Design review of a minibinder against a Micrococcales thioredoxin domain-containing protein

A loop phenylalanine, set beside a cysteine and flanked by arginines, was the most distinctive residue of the site on this target, a thioredoxin domain-containing protein from Micrococcales. All structures and binding outcomes here were computed predictions, and none was measured in an experiment.

Target sequence: MDLMTPAGAEHPVVAELGITPGTAATFVQLSSRFCRPCRAAHQVLERVAATTPGVVHVDVDVSDHLALGERLDVRATPTVLVLDADGVERARVVGAPTFAQARAAVAALSTR

Starting binder sequence: PRRHRRVRRAAIRLARRMARHLPRNHAFMVRLVIANAYHALGIAGDDDDVDMSDEDGLTFLMGLLDVLERLPGDPARIRRYKRIARRLIRELRA

Computed backbone of the complex, before any changes:
């Protein structure tokens, strides 16, 4: 998939992975096995999803989706796509976000 | 510590050889394993003094084995890489 997704268009990863976007946000976490930062990111994003209405977290093993990882130019794991309610990518985080960063990303979607 | 540093350096050399010789998608997986280890272990050069734990080294080597186990078949080169990785794991555990 090319990074040249038009503004306002649903990210192709939504259809490719069968994701139902959250009403507030969707975190698509691109992970690999044997990756301690990926576990940290998973715990943070699961907690944000559990405590924030309308937030969905999907953790994807890049090893099961190698072509997708290459098309998205994933250079390190975790890489987290932040999608809005329409499935549009609004931000991308390389590395494990903190709880504060993840909450700020959700808040930014409702005001910007 | 010095013995394990040598073992961890050998693991990096194995990973670089794998990235050079494996099919494109598997070489991509190896580059991710290296990048994640670099972030965690400070393997940016020969002069790092990062106090790397045996757990971090084992995590790295198990990641390399995982890539090798996803390859179809069992060619001699892949078997050799697996043997090297397993030996390095044993050395870190000794």
């Amino acid at each position: 998939m090319d990074l040249m997704t038009p503004a306002g268009a649903e990210h192709p990863v939504v259809a490719e992975l069968g994701i139902t976007p959250g009403t507030a946000a969707t975190f698509v976490q691109l992970s690999s096995r044997f990756c301690r930062p990926c576990r940290a990111a998973h715990q943070v994003l699961e907690r944000v999803a559990a405590t924030t209405p309308g937030v969905v977290h999907v953790d994807v093993d890049v090893s099961d989706h190698l072509a997708l990882g290459e098309r998205l130019d994933v250079r390190a794991t975790p890489t987290v796509l932040v999608l809005d309610a329409d499935g549009v990518e609004r931000a991308r985080v390389v590395g494990a976000p903190t709880f504060a960063q993840a909450r700020a990303a959700v808040a930014a979607l409702s005001t910007r | 510590p010095r013995r394990h540093r040598r073992v961890r350096r050998a693991a990096i050399r194995l990973a670089r050889r794998m990235a050079r010789h494996l099919p494109r998608n598997h070489a991509f997986m190896v580059r991710l394993v290296i990048a994640n280890a670099y972030h965690a272990l400070g393997i940016a050069g020969d002069d790092d003094d990062v106090d790397m734990s045996d757990e971090d080294g084992l995590t790295f080597l198990m990641g390399l084995l995982d890539v090798l186990e996803r390859l179809p078949g069992d060619p001699a080169r892949i078997r050799r890489y697996k043997r090297i990785a397993r030996r390095l794991i044993r050395e870190l555990r000794a």

The binder's third helix lay across that phenylalanine, target F34, and formed salt bridges with target R33, R36 and D64. Its second helix covered the target helix bearing L66 and E70, and the loop from V74 to T77. Each round altered the best design so far, called the reference, and was judged against it.

Round 1. The substitution N36R replaced a binder asparagine in the second helix that hydrogen-bonded to target S32 and to the side chain and backbone of T77. Carrying it, the binder was predicted to bind less well than the reference. No reliable pose emerged, but arginine was probably too long for those close polar contacts. The asparagine stayed.

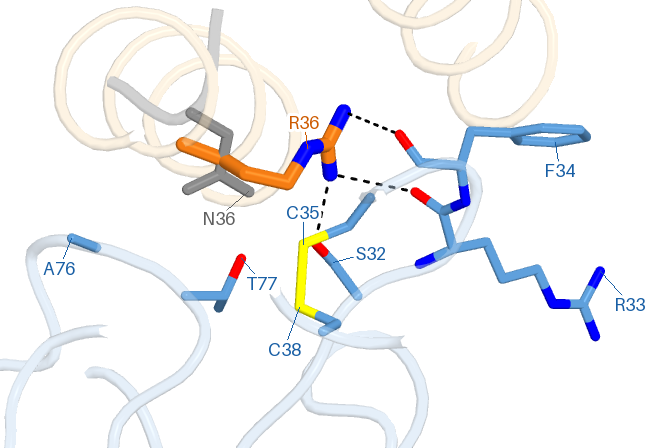
Binder N36R near target S32, F34, A76 and T77, with the old side chain gray, the new one orange and target residues blue. Only one of the repeated predictions is pictured each time, with dashes for its possible hydrogen bonds; the text counts only contacts that most of the models share.

Round 2. N36H changed the same asparagine, while M29L replaced a binder methionine resting on target S63 and L66. After both substitutions, the binder was expected to bind more loosely. The complex could not be modelled with confidence, and neither change could be blamed alone. Both were dropped.

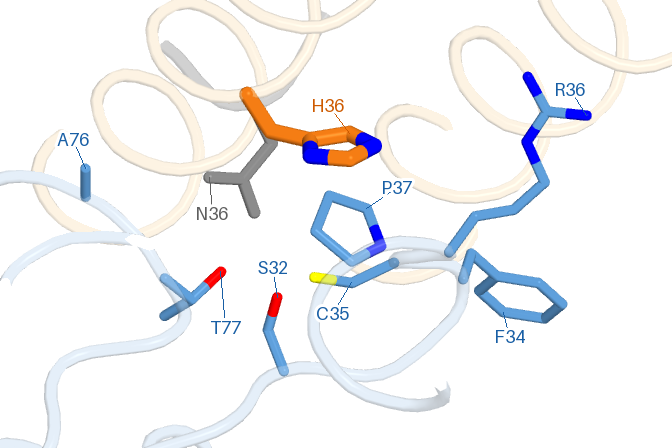
Binder N36H near target S32, F34, A76 and T77.

Round 3. N25G removed a side chain in the binder's second helix that lay against target L66. The variant's predicted affinity came out ahead of the reference. Glycine only grazed target L66 and E70, so added contact did not explain the gain. Removing a polar amide from beside a leucine may have helped. G25 was carried forward.

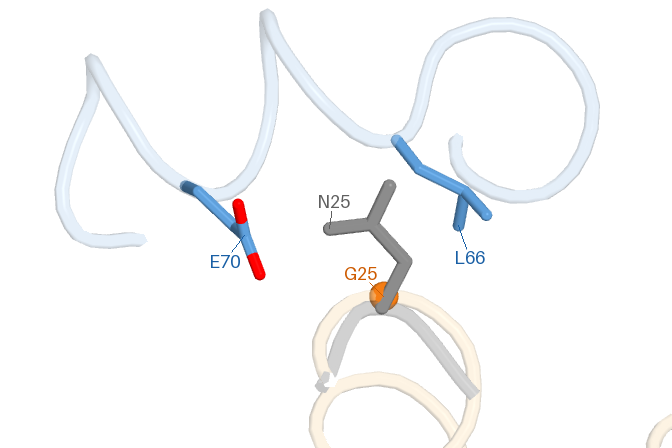
Binder N25G beside target L66 and E70.

Round 4. G25L replaced that glycine, and T59I replaced a third-helix threonine touching target F34. Following the pair, computed affinity increased. Binder L25 packed against target L66, A67 and E70, while I59 met both F34 and R36. Binder F28 also reached target L66, and binder R70 shifted its hydrogen bond to the backbone of target S63. Fuller nonpolar coverage was the likely cause, though each substitution's share was unknown. Both entered the reference.

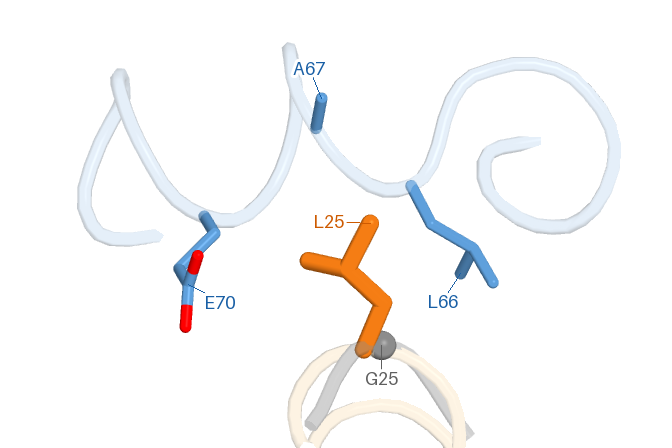
Binder G25L beside target L66, A67 and E70.

Round 5. A35I enlarged a binder alanine at the fringe of target R75 and A76. R70Q replaced a third-helix arginine that paired with target D64 and hydrogen-bonded to the S63 backbone, though it sat near the like-charged R33. Carrying both, the binder was greatly impaired in predicted binding. I35 only brushed target R75, Q70 made neither of the arginine's bonds, and binder F28 and N36 lost some packing. The missing salt bridge was a plausible cause, but was not tested alone. Neither substitution was kept.

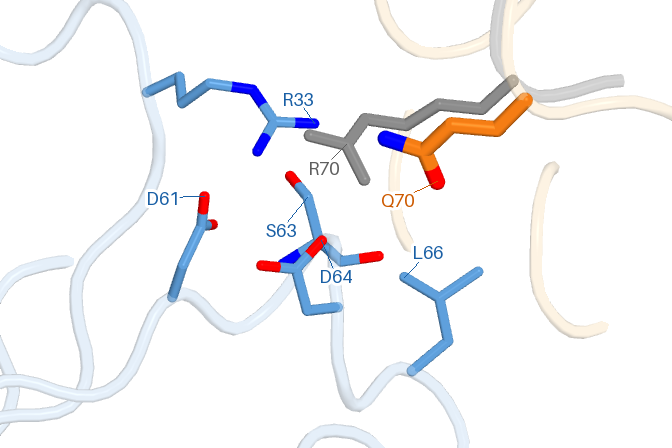
Binder R70Q near target R33, S63, D64 and L66.

Round 6. F28V shrank a second-helix residue whose ring lay on target L66, G69, E70 and V74. After this substitution, the binder was predicted to bind far more loosely. There was no trustworthy pose to inspect. Valine presumably could not span the surface over target G69, where the lack of a side chain left room for a ring. F28 was retained.

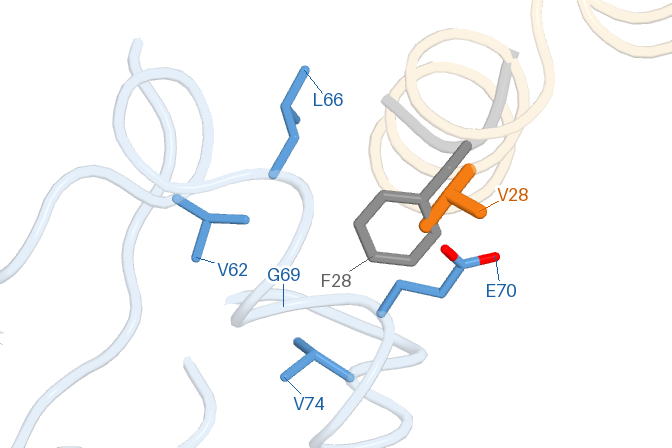
Binder F28V among target V62, L66, G69, E70 and V74.

Round 7. I59Y put an aromatic ring where the binder's isoleucine touched target F34 and R36. The variant's modelled affinity came out about even with the reference. Tyrosine met the same residues, suggesting that the position had room for bulk but gained little from it. I59 remained.

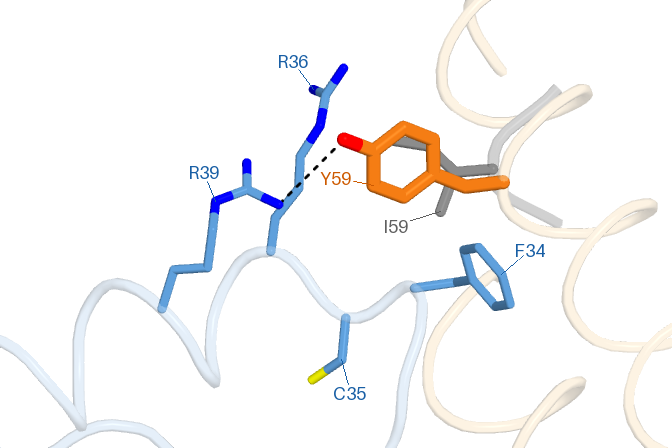
Binder I59Y near target F34, C35, R36 and R39.

Round 8. L32V shortened a second-helix leucine that pressed on the target loop at V74, R75 and A76. Following it, predicted affinity increased greatly. Valine packed only against target A76. Binder H26 gained contact with target L66 and binder F28 traded L66 for V62, while binder M29 lost target S63 and binder N36 its hydrogen bond to target S32. The smaller side chain may have let the helix seat better, although the contacts alone did not explain so large a gain. This variant became the reference.

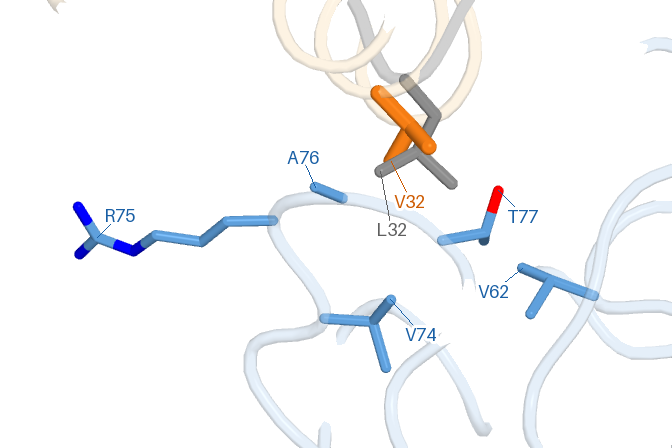
Binder L32V near target V62, V74, R75, A76 and T77.

Round 9. L25D placed an acid where the binder's leucine covered target L66, A67 and E70. Carrying it, the binder was impaired in modelled binding. Aspartate still packed against L66 but brought its negative charge close to target E70. Repulsion and reduced nonpolar contact probably both contributed, and L25 stayed.

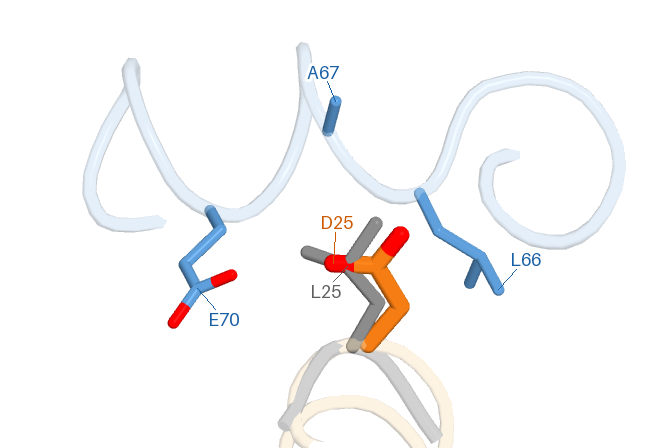
Binder L25D beside target L66, A67 and E70.

Round 10. R24H replaced a second-helix arginine that lay against target E70 and formed a salt bridge with it. After the substitution, the binder was expected to bind much as before. Histidine kept the packing and made a hydrogen bond to E70, apparently an adequate stand-in for the charge pair. The reference kept R24.

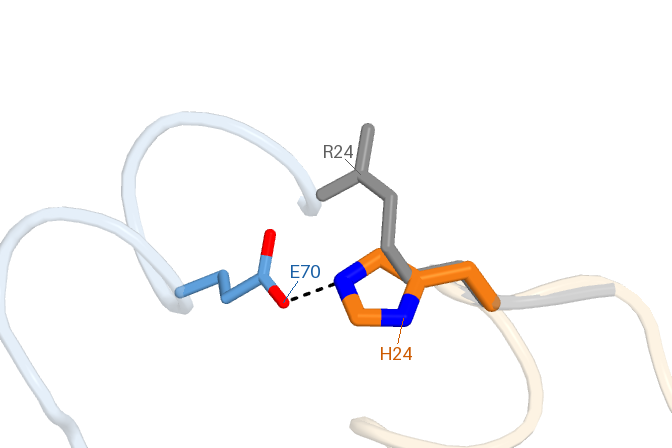
Binder R24H beside target E70.

Round 11. V32D introduced a charge where the binder's valine sat on target A76. The variant's predicted affinity came out far behind the reference. Its placement on the target was uncertain, but stripping water from a carboxylate to bury it against alanine would probably be costly. V32 was retained.

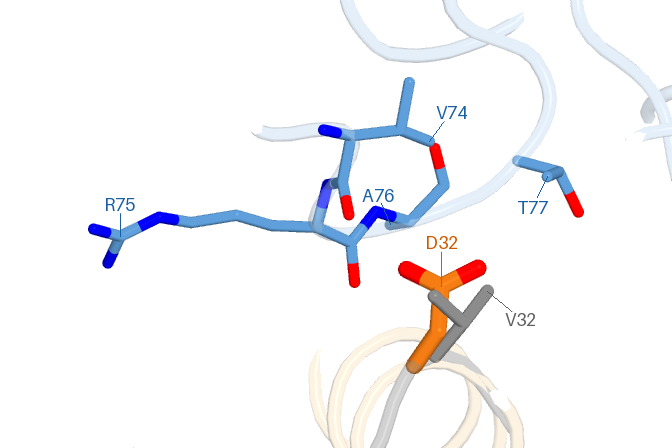
Binder V32D, laid onto the earlier design's pose, near target V74, R75, A76 and T77.

Round 12. R24K replaced the binder arginine paired with target E70, and H39I replaced a second-helix histidine that skimmed target V94. Following both, computed affinity was roughly maintained. Lysine preserved the salt bridge, and isoleucine made only glancing contact with target A76. A conservative change alongside a peripheral one likely left the interface much the same. Neither was adopted.

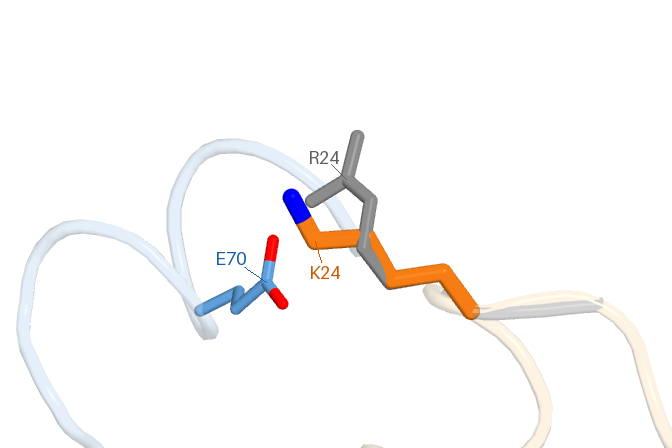
Binder R24K beside target E70.

Round 13. D56G removed a third-helix acid paired with target R36, and R70E reversed the charge of the binder arginine that held target S63 and D64. Carrying both, the binder was predicted to bind far less well. No dependable pose was obtained. Losing both salt bridges, facing target D64 with an acid and loosening the helix with glycine could each have contributed. Both substitutions were discarded.

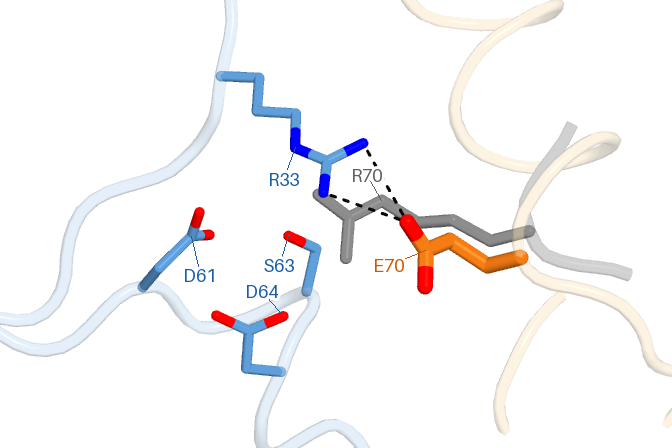
Binder R70E near target R33, D61, S63 and D64.

Round 14. V32M lengthened the binder residue on target A76, and E55Q neutralized a third-helix glutamate paired with target R36. After these substitutions, the binder was expected to bind more loosely. Methionine packed against target V62 and T77 instead, and glutamine scarcely reached R36. Binder H26 lost target L66, and binder F28 switched from V62 back to L66. Either renewed bulk at position 32 or the lost salt bridge could have been responsible. The reference stood.

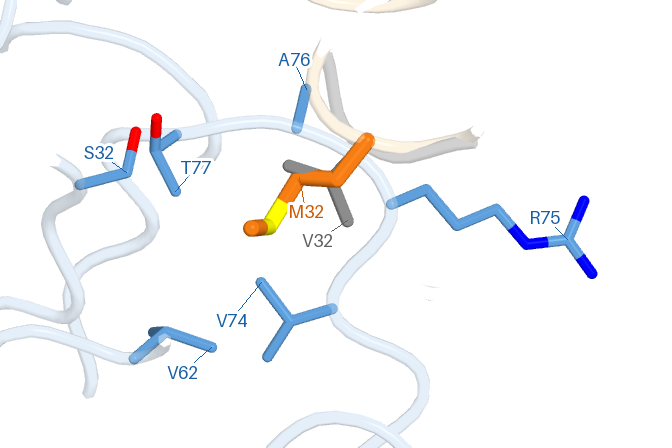
Binder V32M near target V62, V74, A76 and T77.

Round 15. H26E replaced a second-helix histidine that leaned on target L66. The variant's computed affinity came out about level with the reference. Glutamate also lay against L66, so this contact seemed to depend little on the ring. H26 was kept.

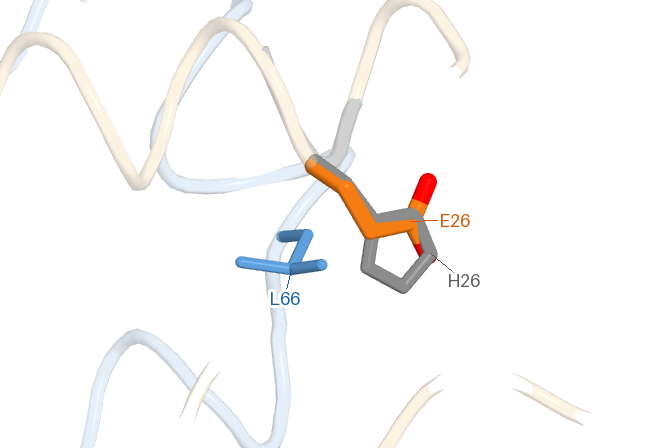
Binder H26E beside target L66.

Round 16. A35D changed the binder alanine bordering target R75 and A76, and N36T replaced the asparagine hydrogen-bonded to target T77. Following the pair, predicted affinity was essentially maintained. Threonine bonded to both the side chain and backbone of T77 and packed against A76, while aspartate stayed marginal, with no salt bridge to target R75. Binder H39 settled onto target V94, and binder F28 lost target V62. A compact polar residue appeared able to do the asparagine's job, but neither substitution was carried forward.

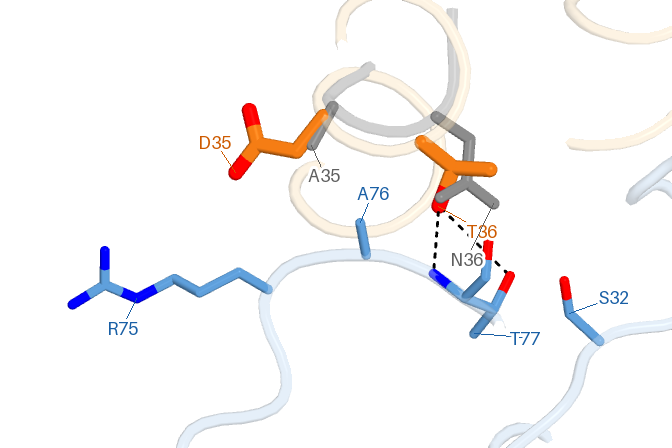
Binder N36T and A35D near target S32, R75, A76 and T77.

Round 17. L25W enlarged the binder leucine lying on target L66, A67 and E70. Carrying it, the binder was impaired in predicted binding. Tryptophan kept those contacts and added a hydrogen bond to E70, so the contacts did not explain the loss. Its bulk may have been awkward to accommodate. L25 remained.

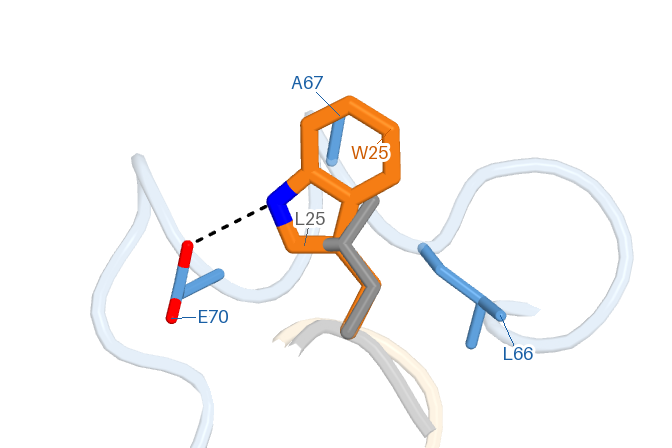
Binder L25W beside target L66, A67 and E70.

The best design overall came from round 8. It differed from the start by N25L, L32V and T59I, had a confidently modelled interface, and was predicted to bind far better.

Final binder sequence: PRRHRRVRRAAIRLARRMARHLPRLHAFMVRVVIANAYHALGIAGDDDDVDMSDEDGLIFLMGLLDVLERLPGDPARIRRYKRIARRLIRELRA

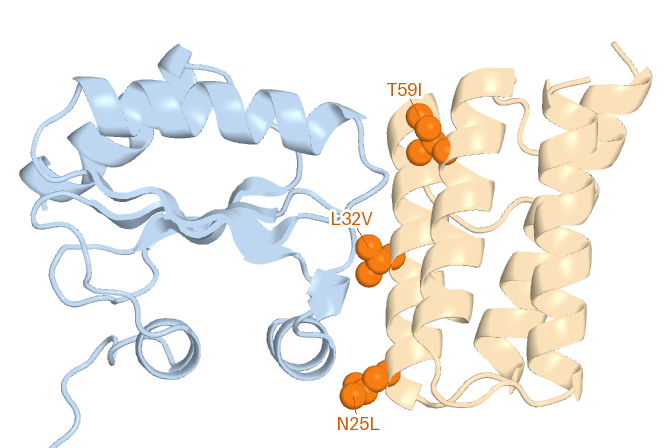
The whole final complex, with the target pale blue, the binder pale orange and the side chains that differ from the start as orange spheres.

On the binder's second helix, the predictions favored nonpolar side chains of particular sizes: leucine at 25 over target L66 and A67, phenylalanine at 28 across target G69 and V74, and a compact valine at 32 against target A76. Binder position 36 suited a short hydrogen-bonding partner for target T77, either asparagine or, alongside A35D, threonine. Binder positions 24 and 26 tolerated the alternatives tried.

On the third helix, the favored designs covered target F34 with isoleucine or tyrosine at 59. They also kept binder E55 and D56 opposite target R36, and binder R70 opposite target D64, although those charges were altered only in paired substitutions. Binder M62 and D66 both touched target F34, with D66 also bridging to target R33, but neither was varied.

The predictions disfavored acids at binder positions 25 and 32, tryptophan at 25, valine in place of the ring at 28, longer side chains at 32, arginine at 36, and combinations that removed the third helix's salt bridges.